# An antibody Fv against a copper A binding domain protein

The target is a protein from Pseudomonadota that contains a cytochrome oxidase subunit II copper A binding domain. The site lies across several β-strands and their adjoining loops.

Target sequence: MHRRTMIALLAGSALGAARLAAETPAEIRISAKKFEFHPNRVTVKAGQPVMLVLTSEDRIHGFKMPDLGVRTDIVPGQETRVALLPTKPGSFTFFCDVFCGGGHEDMDGTLIVAA

Starting antibody Fv: VH: QVQLVQSGAEVKKPGASVKVSCKASGYTFTSNWMHWVRQAPGQGLEWMGYIDPKKGKTKYNEKFKGKATMTSDTSASTAYMELSSLRSDDTAVYYCAREDITKGPGLDYWGQGTTVTVSS VL: DIVMTQSPSTLSASVGDRVTITCKASQSIGTSLAWYQQKPGKAPKLLISDASSLQSGVPSRFSGSGSGTEFTLTISSLQPDDFATYFCQQLANYPSTFGQGTKLEIK

The two are predicted to dock like this:
């Protein structure tokens, strides 16, 4: 009879759900447009997993945070997701590295890792 | 034990400059940011900018670019703010205020304030 | 710039009252909000950081809540020492901005 085998397989799924709950990062949304990020000052806690969810309101922008080894494009019409597990308190500059016009040079922000 | 002590009140004529000091004690000066906030008579609080004394990085409110210059002297544990080309509407109390960015958003210690009066 | 709007601008209350001061942001600021108390002739004093974190040495009758665009400061049982002006500040976007203040007066 296959009924008992089917019950055992469902028990394995419960273990997977527990692992997913332990790995669920806090989402932080950052939007980009010419010539700013919003928010442009972001605070997260050391040791807590974070998912940055990047969007663009107008055109392609860059997102570069070199001290944490992050570089991605932010493409209009989709969410760009960046996983972080920051462990050391401090501040980390991020900026747009795709030229977007006359105000581009000031298109930056700060990720703050609090204790 | 953390203490921010600012320089004394100043009376200036229009067109002059003033340099306000903020001497920090009771903590490692370079491990925290220093903000400047002004309060005109009878009015609310206005953020002017900050300096990160460790990196030498500054961020200004655009309203005060060209008006305010923020510097620090790490060997003296002192932050400075210079206001140039003073006008009567620069009359205010100017505060320095510390932020420990590792403890979350907020300015946790404030100087006593420096009154700058600009009159002819 | 993110505009922070406090309500009410003036609040009259009696010792022992529960009071609530509201701060609204023109854009989402997550939890990056601080509350300050200021008495006449004195520097502001930090009460609450990160929307809800009570500062050391601040009485437990003070509490903060909210996220996104709407935040509250609550004093559960008003004491004589609490008559002051209260400000919120957002620290999510440069330039950082303060609310216009709420003056808490004795009734």
């Amino acid at each position: 009879m296959h009924r008992r085998t089917m019950i055992a397989l469902l028990a394995g799924s419960a273990l997977g759900a527990a692992r997913l709950a332990a790995e669920t990062p806090a989402e932080i949304r950052i939007s980009a447009k010419k010539f700013e990020f919003h928010p442009n000052r972001v605070t997260v806690k050391a040791g807590q997993p974070v998912m940055l969810v990047l969007t663009s309101e107008d055109r392609i922008h860059g997102f570069k945070m070199p001290d944490l080894g992050v570089r991605t494009d932010i493409v209009p019409g989709q969410e760009t997701r960046v996983a972080l597990l920051p462990t050391k308190p401090g501040s980390f500059t991020f900026f747009c590295d795709v030229f977007c016009g006359g105000g581009h040079e000031d298109m930056d922000g700060t990720l703050i890792v609090a204790a | 034990q953390v203490q921010l002590v600012q320089s004394g009140a100043e009376v200036k004529k229009p067109g002059a400059s003033v340099k306000v000091s903020c001497k920090a004690s009771g903590y490692t000066f370079t491990s925290n940011w220093m903000h400047w906030v002004r309060q005109a008579p009878g009015q609310g609080l206005e953020w002017m900018g900050y300096i990160d004394p460790k990196k030498g990085k500054t961020k200004y409110n655009e309203k005060f670019k060209g008006k305010a210059t923020m510097t620090s002297d790490t060997s003296a544990s002192t932050a400075y703010m210079e206001l140039s080309s003073l006008r009567s509407d620069d009359t205010a109390v100017y505060y320095c205020a510390r932020e420990d960015i590792t403890k979350g958003p907020g300015l946790d210690y404030w100087g006593q304030g420096t009154t700058v009066t600009v009159s002819s | 710039d993110i505009v922070m709007t406090q309500s009410p601008s003036t609040l009259s209350a009696s010792v022992g009252d529960r009071v609530t001061i509201t701060c609204k942001a023109s854009q989402s600021i997550g939890t990056s909000l601080a509350w300050y108390q200021q008495k006449p002739g004195k520097a502001p004093k930090l009460l609450i950081s990160d929307a809800s974190s009570l500062q050391s040495g601040v009485p437990s009758r003070f509490s903060g809540s909210g996220s996104g665009t709407e935040f509250t400061l609550t004093i559960s049982s008003l004491q004589p020492d609490d008559f002051a002006t209260y400000f919120c500040q957002q620290l999510a976007n440069y330039p950082s901005t303060f609310g216009q203040g709420t003056k808490l007066e004795i009734k």

Residues are numbered sequentially along each chain, not by an antibody scheme. Nothing here is measured: the structures are predicted, and each mutation's effect is inferred from how the model scores the interface.

At the start, the light chain meets the target from His38 to Arg41, while heavy-chain Trp33, Ile101 and Thr102 cover a patch that includes target Pro89, Thr110 and Ile112. Salt bridges join heavy-chain Glu99 to target Arg41 and heavy-chain Lys59 to target Asp108. Each round mutates the best design so far, called the reference, and is compared with it.

## The CDR3 loops and CDR-H2

Round 1 puts valine in place of heavy-chain Thr102 and phenylalanine in place of light-chain Leu91, and scores above the starting design. In CDR-H3, valine keeps threonine's contact with target Pro89 and adds Ala114. In CDR-L3, phenylalanine lies against target Arg41, as leucine does. Either added nonpolar packing or a ring beside the arginine could explain the gain. Both mutations are carried forward.

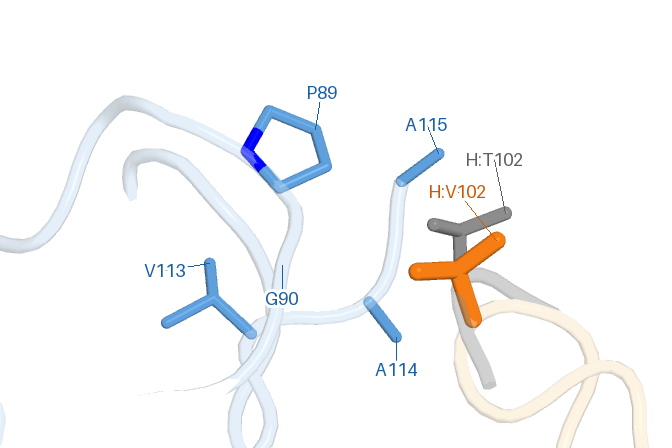
Valine in place of heavy-chain Thr102 near target Pro89 and Ala114, with the old side chain gray, the new one orange and target residues blue. Here and below, any dashes link polar atoms that lie close in one sampled model; the discussion ignores those that don't recur across predictions.

Round 2 tries glutamate in place of heavy-chain Lys59 and aspartate in place of heavy-chain Pro105. By the model, this variant is less likely to bind. Aspartate gains a salt bridge to target Arg41, which proline only grazes, and a hydrogen bond to Thr43. In CDR-H2, however, glutamate replaces the salt bridge to target Asp108 with a meeting of like charges, which probably outweighs those gains.

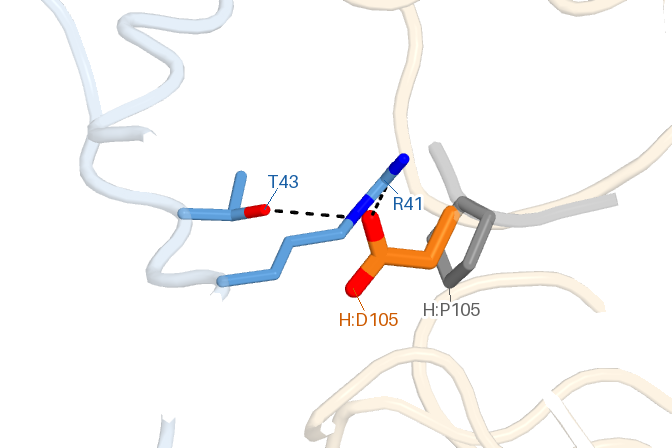
Aspartate in place of heavy-chain Pro105, with target Arg41 and Thr43.

Round 3, with histidine in place of heavy-chain Lys57 and methionine in place of heavy-chain Leu107, scores above the reference. Lysine's hydrogen bond to target Thr93 disappears, and neither new residue touches the target consistently. Light-chain Tyr94 gains a hydrogen bond to target Thr110, but the contacts offer no clear explanation. Both mutations are kept.

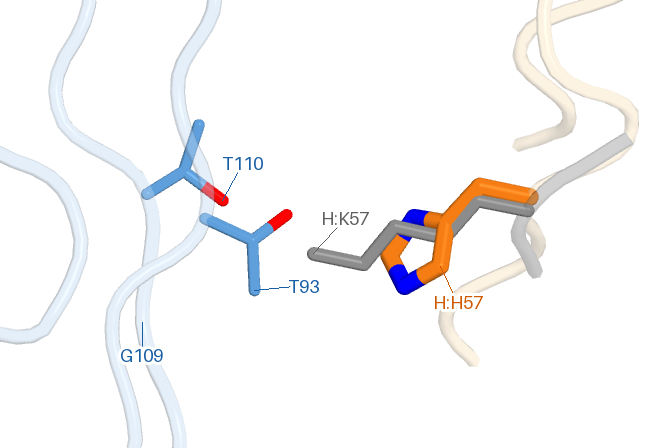
Histidine in place of heavy-chain Lys57, with target Thr93, Gly109 and Thr110.

Round 4 introduces tyrosine in place of both heavy-chain Ile101 and light-chain Phe91, and scores about level with the reference. The heavy-chain tyrosine retains isoleucine's packing against target Ser91 and Ile112 and also reaches Gly90. The light-chain ring stays against target Arg41. The extra bulk seems tolerated without net benefit, so the reference stands.

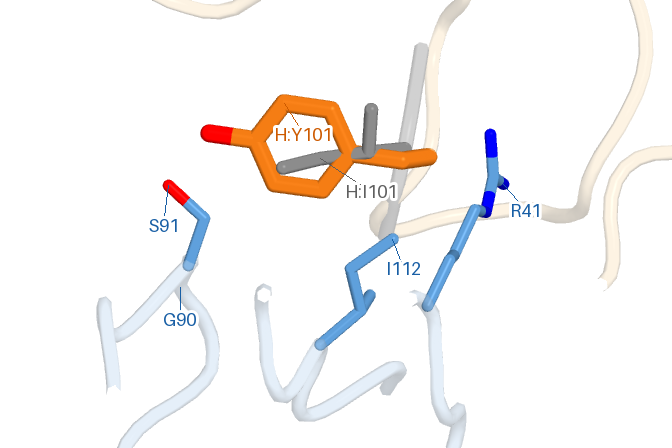
Tyrosine in place of heavy-chain Ile101, with target Gly90, Ser91 and Ile112.

## CDR-L3 and CDR-H1

Round 5 combines methionine in place of heavy-chain Ile101 with arginine in place of light-chain Asn93. It scores far below the reference, and the model cannot place the antibody reliably. In the reference, isoleucine rests on target Ser91 and Ile112, while asparagine hydrogen-bonds to target His38 and the Phe37 backbone. A long, charged arginine may fit that spot poorly, though methionine could share the blame.

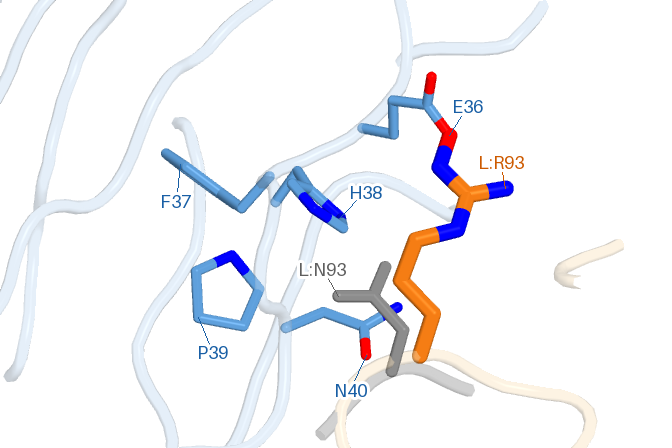
Arginine in place of light-chain Asn93, with target Glu36 through Asn40.

Round 6 tests serine in place of light-chain Asn93 alone, and the model rates it less likely to bind. Serine loses the hydrogen bonds to target Phe37 and His38, along with the packing against His38 and Pro39, and merely brushes the site. Although polar, it is probably too short to do asparagine's work.

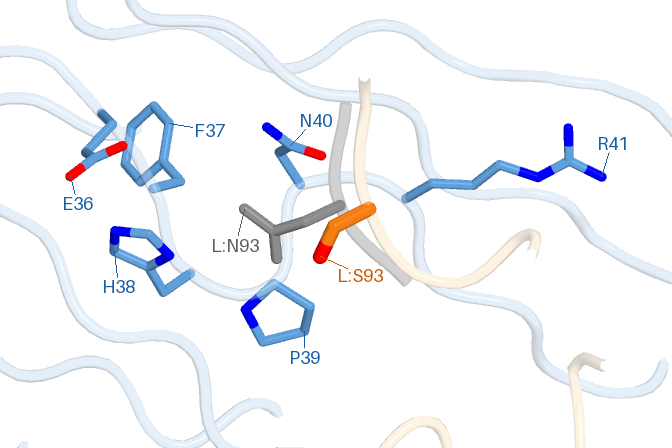
Serine in place of light-chain Asn93, with target Glu36 through Arg41.

In round 7, the light chain takes tyrosine in place of Asn93 and asparagine in place of Tyr94. The pair scores below the reference. The new tyrosine packs against target His38 and Pro39 but lacks asparagine's hydrogen bonds. Position 94 keeps its backbone bond to target Asn40 while losing the ring's contacts with Asn40, Arg41 and Thr110. The loop has the same composition, so placement appears to matter.

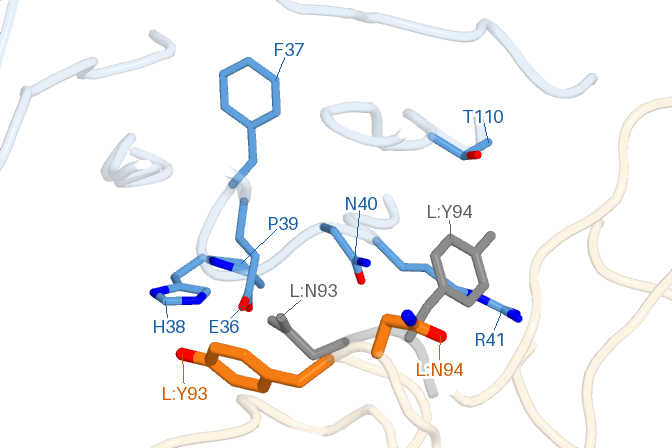
Tyrosine in place of light-chain Asn93 and asparagine in place of light-chain Tyr94, with target His38 through Arg41 and Thr110.

Round 8 puts tyrosine in place of heavy-chain Trp33 in CDR-H1, making binding less likely by the model. Tryptophan rests on target Thr110, whereas tyrosine hardly reaches it, suggesting that the larger ring is needed to span the gap. A salt bridge from heavy-chain Lys65 to target Asp106 is also lost.

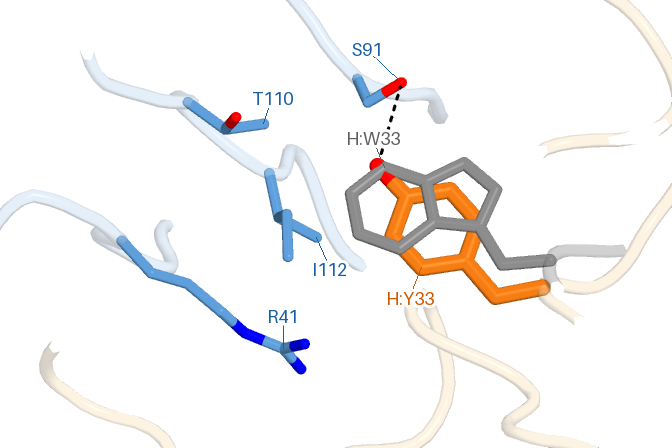
Tyrosine in place of heavy-chain Trp33, with target Arg41, Ser91, Thr110 and Ile112.

Round 9 puts tyrosine in place of light-chain Ala92 and scores above the reference. Alanine makes backbone hydrogen bonds to target Asn40 and Arg41, while tyrosine instead packs against Pro39. Aromatic rings often pair well with proline, a plausible source of the gain. This variant becomes the reference.

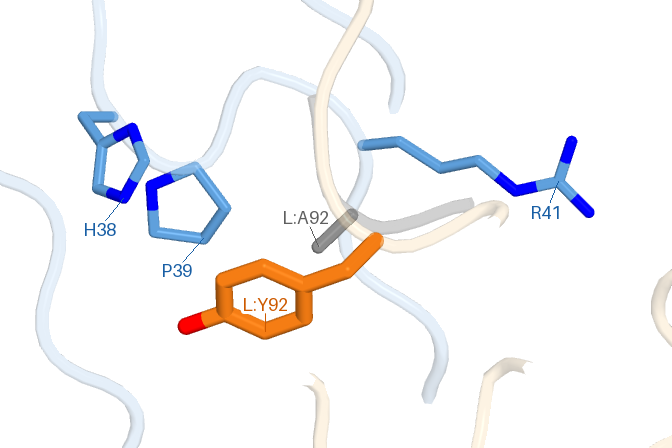
Tyrosine in place of light-chain Ala92, with target His38, Pro39 and Arg41.

## The loops facing target Asp108, Ile112 and Pro39

With arginine in place of heavy-chain Lys59 and methionine in place of heavy-chain Ile101, round 10 scores below the reference. Arginine preserves lysine's salt bridge to target Asp108 and its hydrogen bond to that residue's backbone. Methionine keeps target Ile112 but loses Ser91. Branched isoleucine may fill this patch better than flexible methionine, although the round cannot separate the mutations.

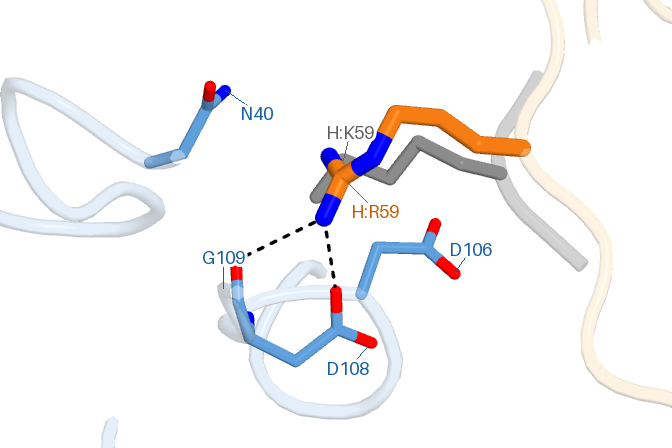
Arginine in place of heavy-chain Lys59, with target Asp106 and Asp108.

Round 11 gives the light chain serine in place of Tyr92 and proline in place of Asn93. The model finds it much less likely to bind. Serine contacts target Arg41 instead of Pro39, and proline loses asparagine's hydrogen bonds to target His38 and Asn40. Light-chain Gln27 and Phe91 lose hydrogen bonds too, so proline's constrained backbone may disturb its surroundings, compounding the loss of the tyrosine ring.

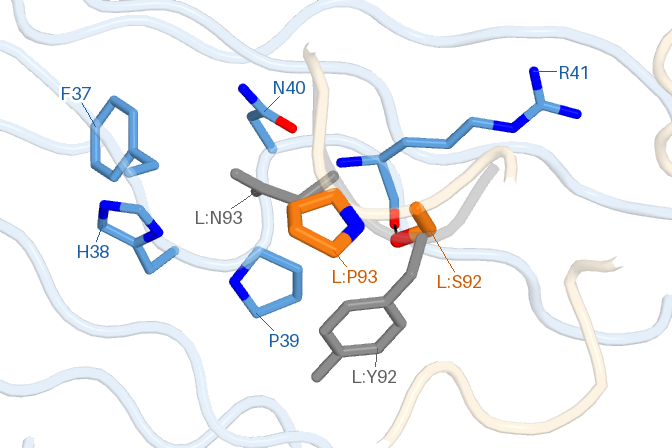
Serine in place of light-chain Tyr92 and proline in place of light-chain Asn93, with target Phe37 through Arg41.

Round 12 alters CDR-H3 with aspartate in place of heavy-chain Ile101 and glutamine in place of heavy-chain Pro105. It scores far below the reference and yields no dependable structure of the complex. Aspartate would bring a charge to where isoleucine meets the nonpolar target Ile112, which is probably costly. Proline scarcely touches the target, but its removal might loosen the loop.

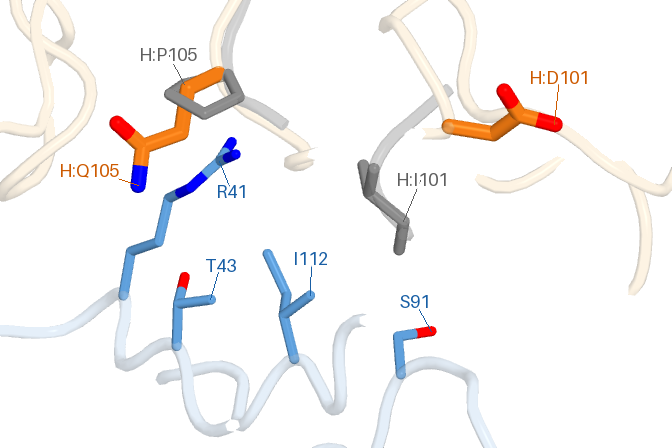
Aspartate in place of heavy-chain Ile101 and glutamine in place of heavy-chain Pro105, laid onto the reference pose beside target Arg41, Thr43, Ser91 and Ile112.

Round 13 restores lysine in place of heavy-chain His57 and alanine in place of light-chain Tyr92. By the model, binding becomes less likely. Lysine regains its hydrogen bond to target Thr93, and alanine its backbone bonds to target Asn40 and Arg41. These apparently fail to make up for the ring lost from beside target Pro39, in agreement with round 9.

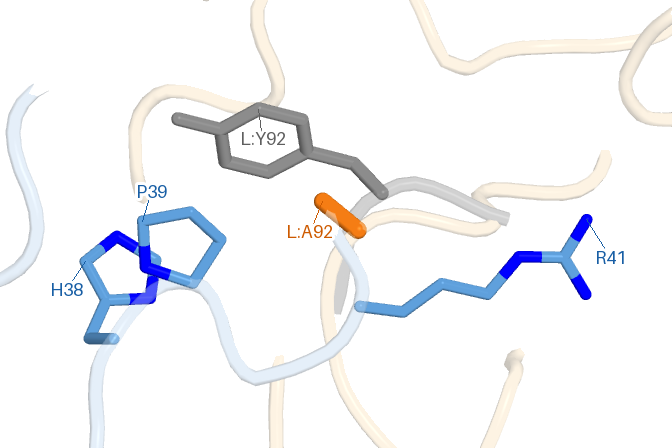
Alanine in place of light-chain Tyr92, with target His38, Pro39 and Arg41.

Round 14 again has lysine in place of heavy-chain His57, now with serine in place of light-chain Gly30. It scores about the same as the reference and is not adopted. Lysine forms a salt bridge with target Asp108, which histidine only skims, and CDR-L1 position 30 makes no lasting contact either way. This suggests that position 57 accepts either residue and that the drop in round 13 comes mainly from light-chain position 92.

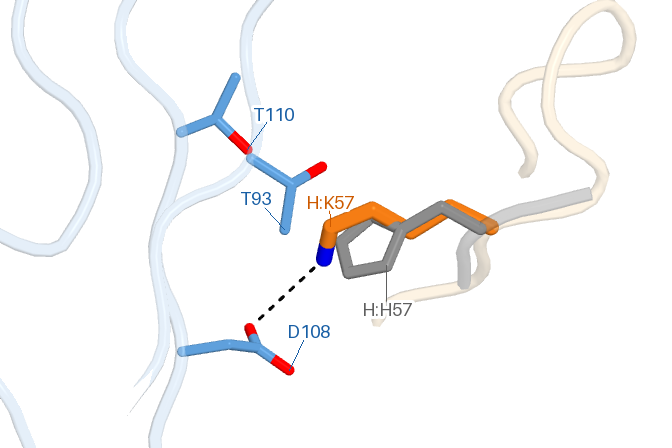
Lysine in place of heavy-chain His57, with target Thr93, Asp108 and Thr110.

## Side chains around target Pro39, Arg41 and Gly90

Round 15 tests glutamine in place of light-chain Tyr92, which scores far below the reference. Glutamine still packs against target Pro39 and adds a backbone bond to Arg41, while CDR-H3 loses packing against target Gly90 and Ser91. Simply reaching Pro39 seems insufficient, and a flat aromatic face may be what counts. The contacts do not fully explain so large a drop.

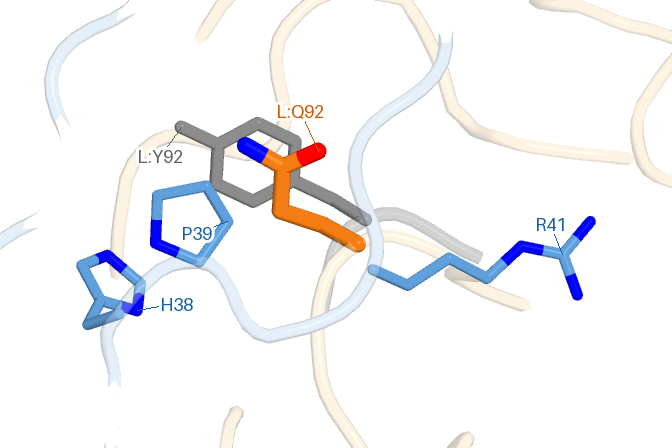
Glutamine in place of light-chain Tyr92, with target His38, Pro39 and Arg41.

Round 16 pairs phenylalanine in place of heavy-chain Val102 with leucine in place of light-chain Tyr94. The result is less likely to bind, according to the model. Phenylalanine reaches target Ile112 and Val113 but gives up valine's Pro89 contact and backbone bond to Ala115. Leucine holds target Asn40 but loses tyrosine's packing and hydrogen bond with Arg41. Either change could account for the decline.

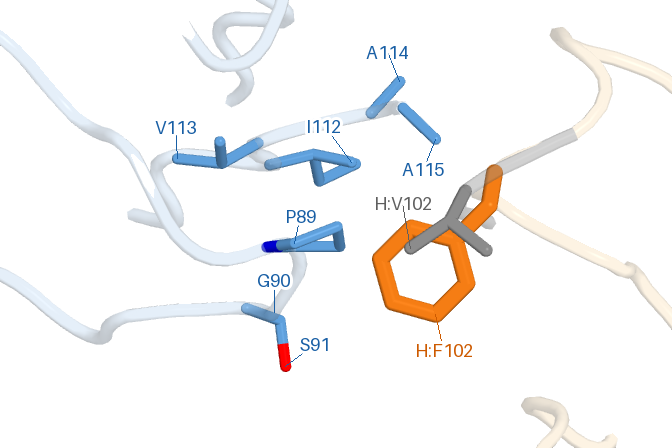
Phenylalanine in place of heavy-chain Val102, with target Pro89, Gly90 and Ile112 through Ala115.

In round 17, tryptophan in place of light-chain Phe91 scores below the reference. Both residues pack against target Arg41 and hydrogen-bond to it through their backbones. Heavy-chain Val102 loses contact with target Gly90, so the larger ring may nudge CDR-H3, but the evidence is thin.

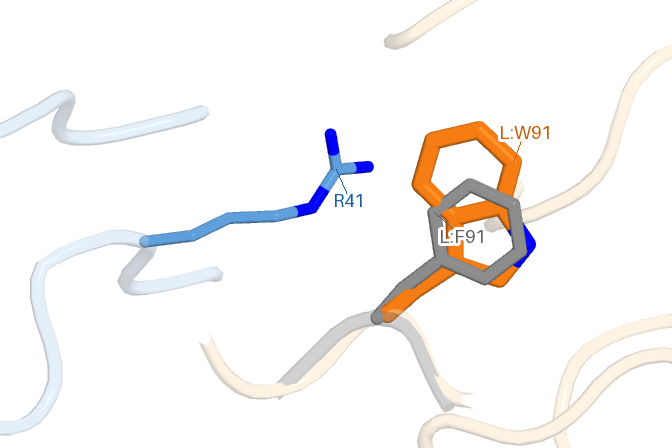
Tryptophan in place of light-chain Phe91, with target Arg41.

## The interface as a whole

The best design is the reference from round 9, which scores far above the start and has a confidently predicted interface. Its heavy chain carries histidine in place of Lys57, valine in place of Thr102 and methionine in place of Leu107. Its light chain carries phenylalanine in place of Leu91 and tyrosine in place of Ala92.

Final sequence: VH: QVQLVQSGAEVKKPGASVKVSCKASGYTFTSNWMHWVRQAPGQGLEWMGYIDPKKGHTKYNEKFKGKATMTSDTSASTAYMELSSLRSDDTAVYYCAREDIVKGPGMDYWGQGTTVTVSS VL: DIVMTQSPSTLSASVGDRVTITCKASQSIGTSLAWYQQKPGKAPKLLISDASSLQSGVPSRFSGSGSGTEFTLTISSLQPDDFATYFCQQFYNYPSTFGQGTKLEIK

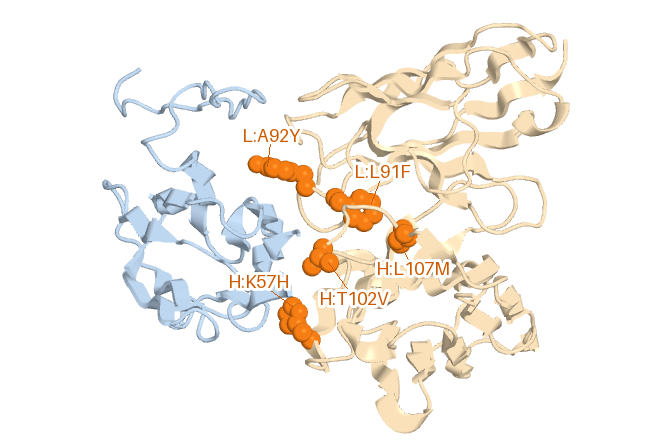
The final complex, with the target pale blue, the binder pale orange and side chains that differ from the start as orange spheres.

Along target His38 to Arg41, the predictions favor an aromatic CDR-L3 with a well-placed amide. Light-chain Phe91 lies against target Arg41, light-chain Tyr92 against target Pro39, and light-chain Tyr94 against target Asn40 and Arg41. Light-chain Asn93 hydrogen-bonds to target His38 and the neighboring backbone.

On the heavy chain, they favor the broad ring of Trp33 over target Thr110, and branched nonpolar residues at 101 and 102 against target Pro89 to Ser91 and Ile112, though tyrosine appears tolerated at 101. Complementary charges complete the interface, including heavy-chain Lys59 opposite target Asp108 and the untested heavy-chain Glu99 opposite target Arg41.

Single mutations argue against shrinking heavy-chain Trp33, enlarging light-chain Phe91 to tryptophan, removing the ring of light-chain Tyr92 or shortening light-chain Asn93. Paired mutations, with less certainty, argue against acidic residues at heavy-chain 59 or 101, proline or arginine at light-chain 93, and loss of the ring at light-chain 94.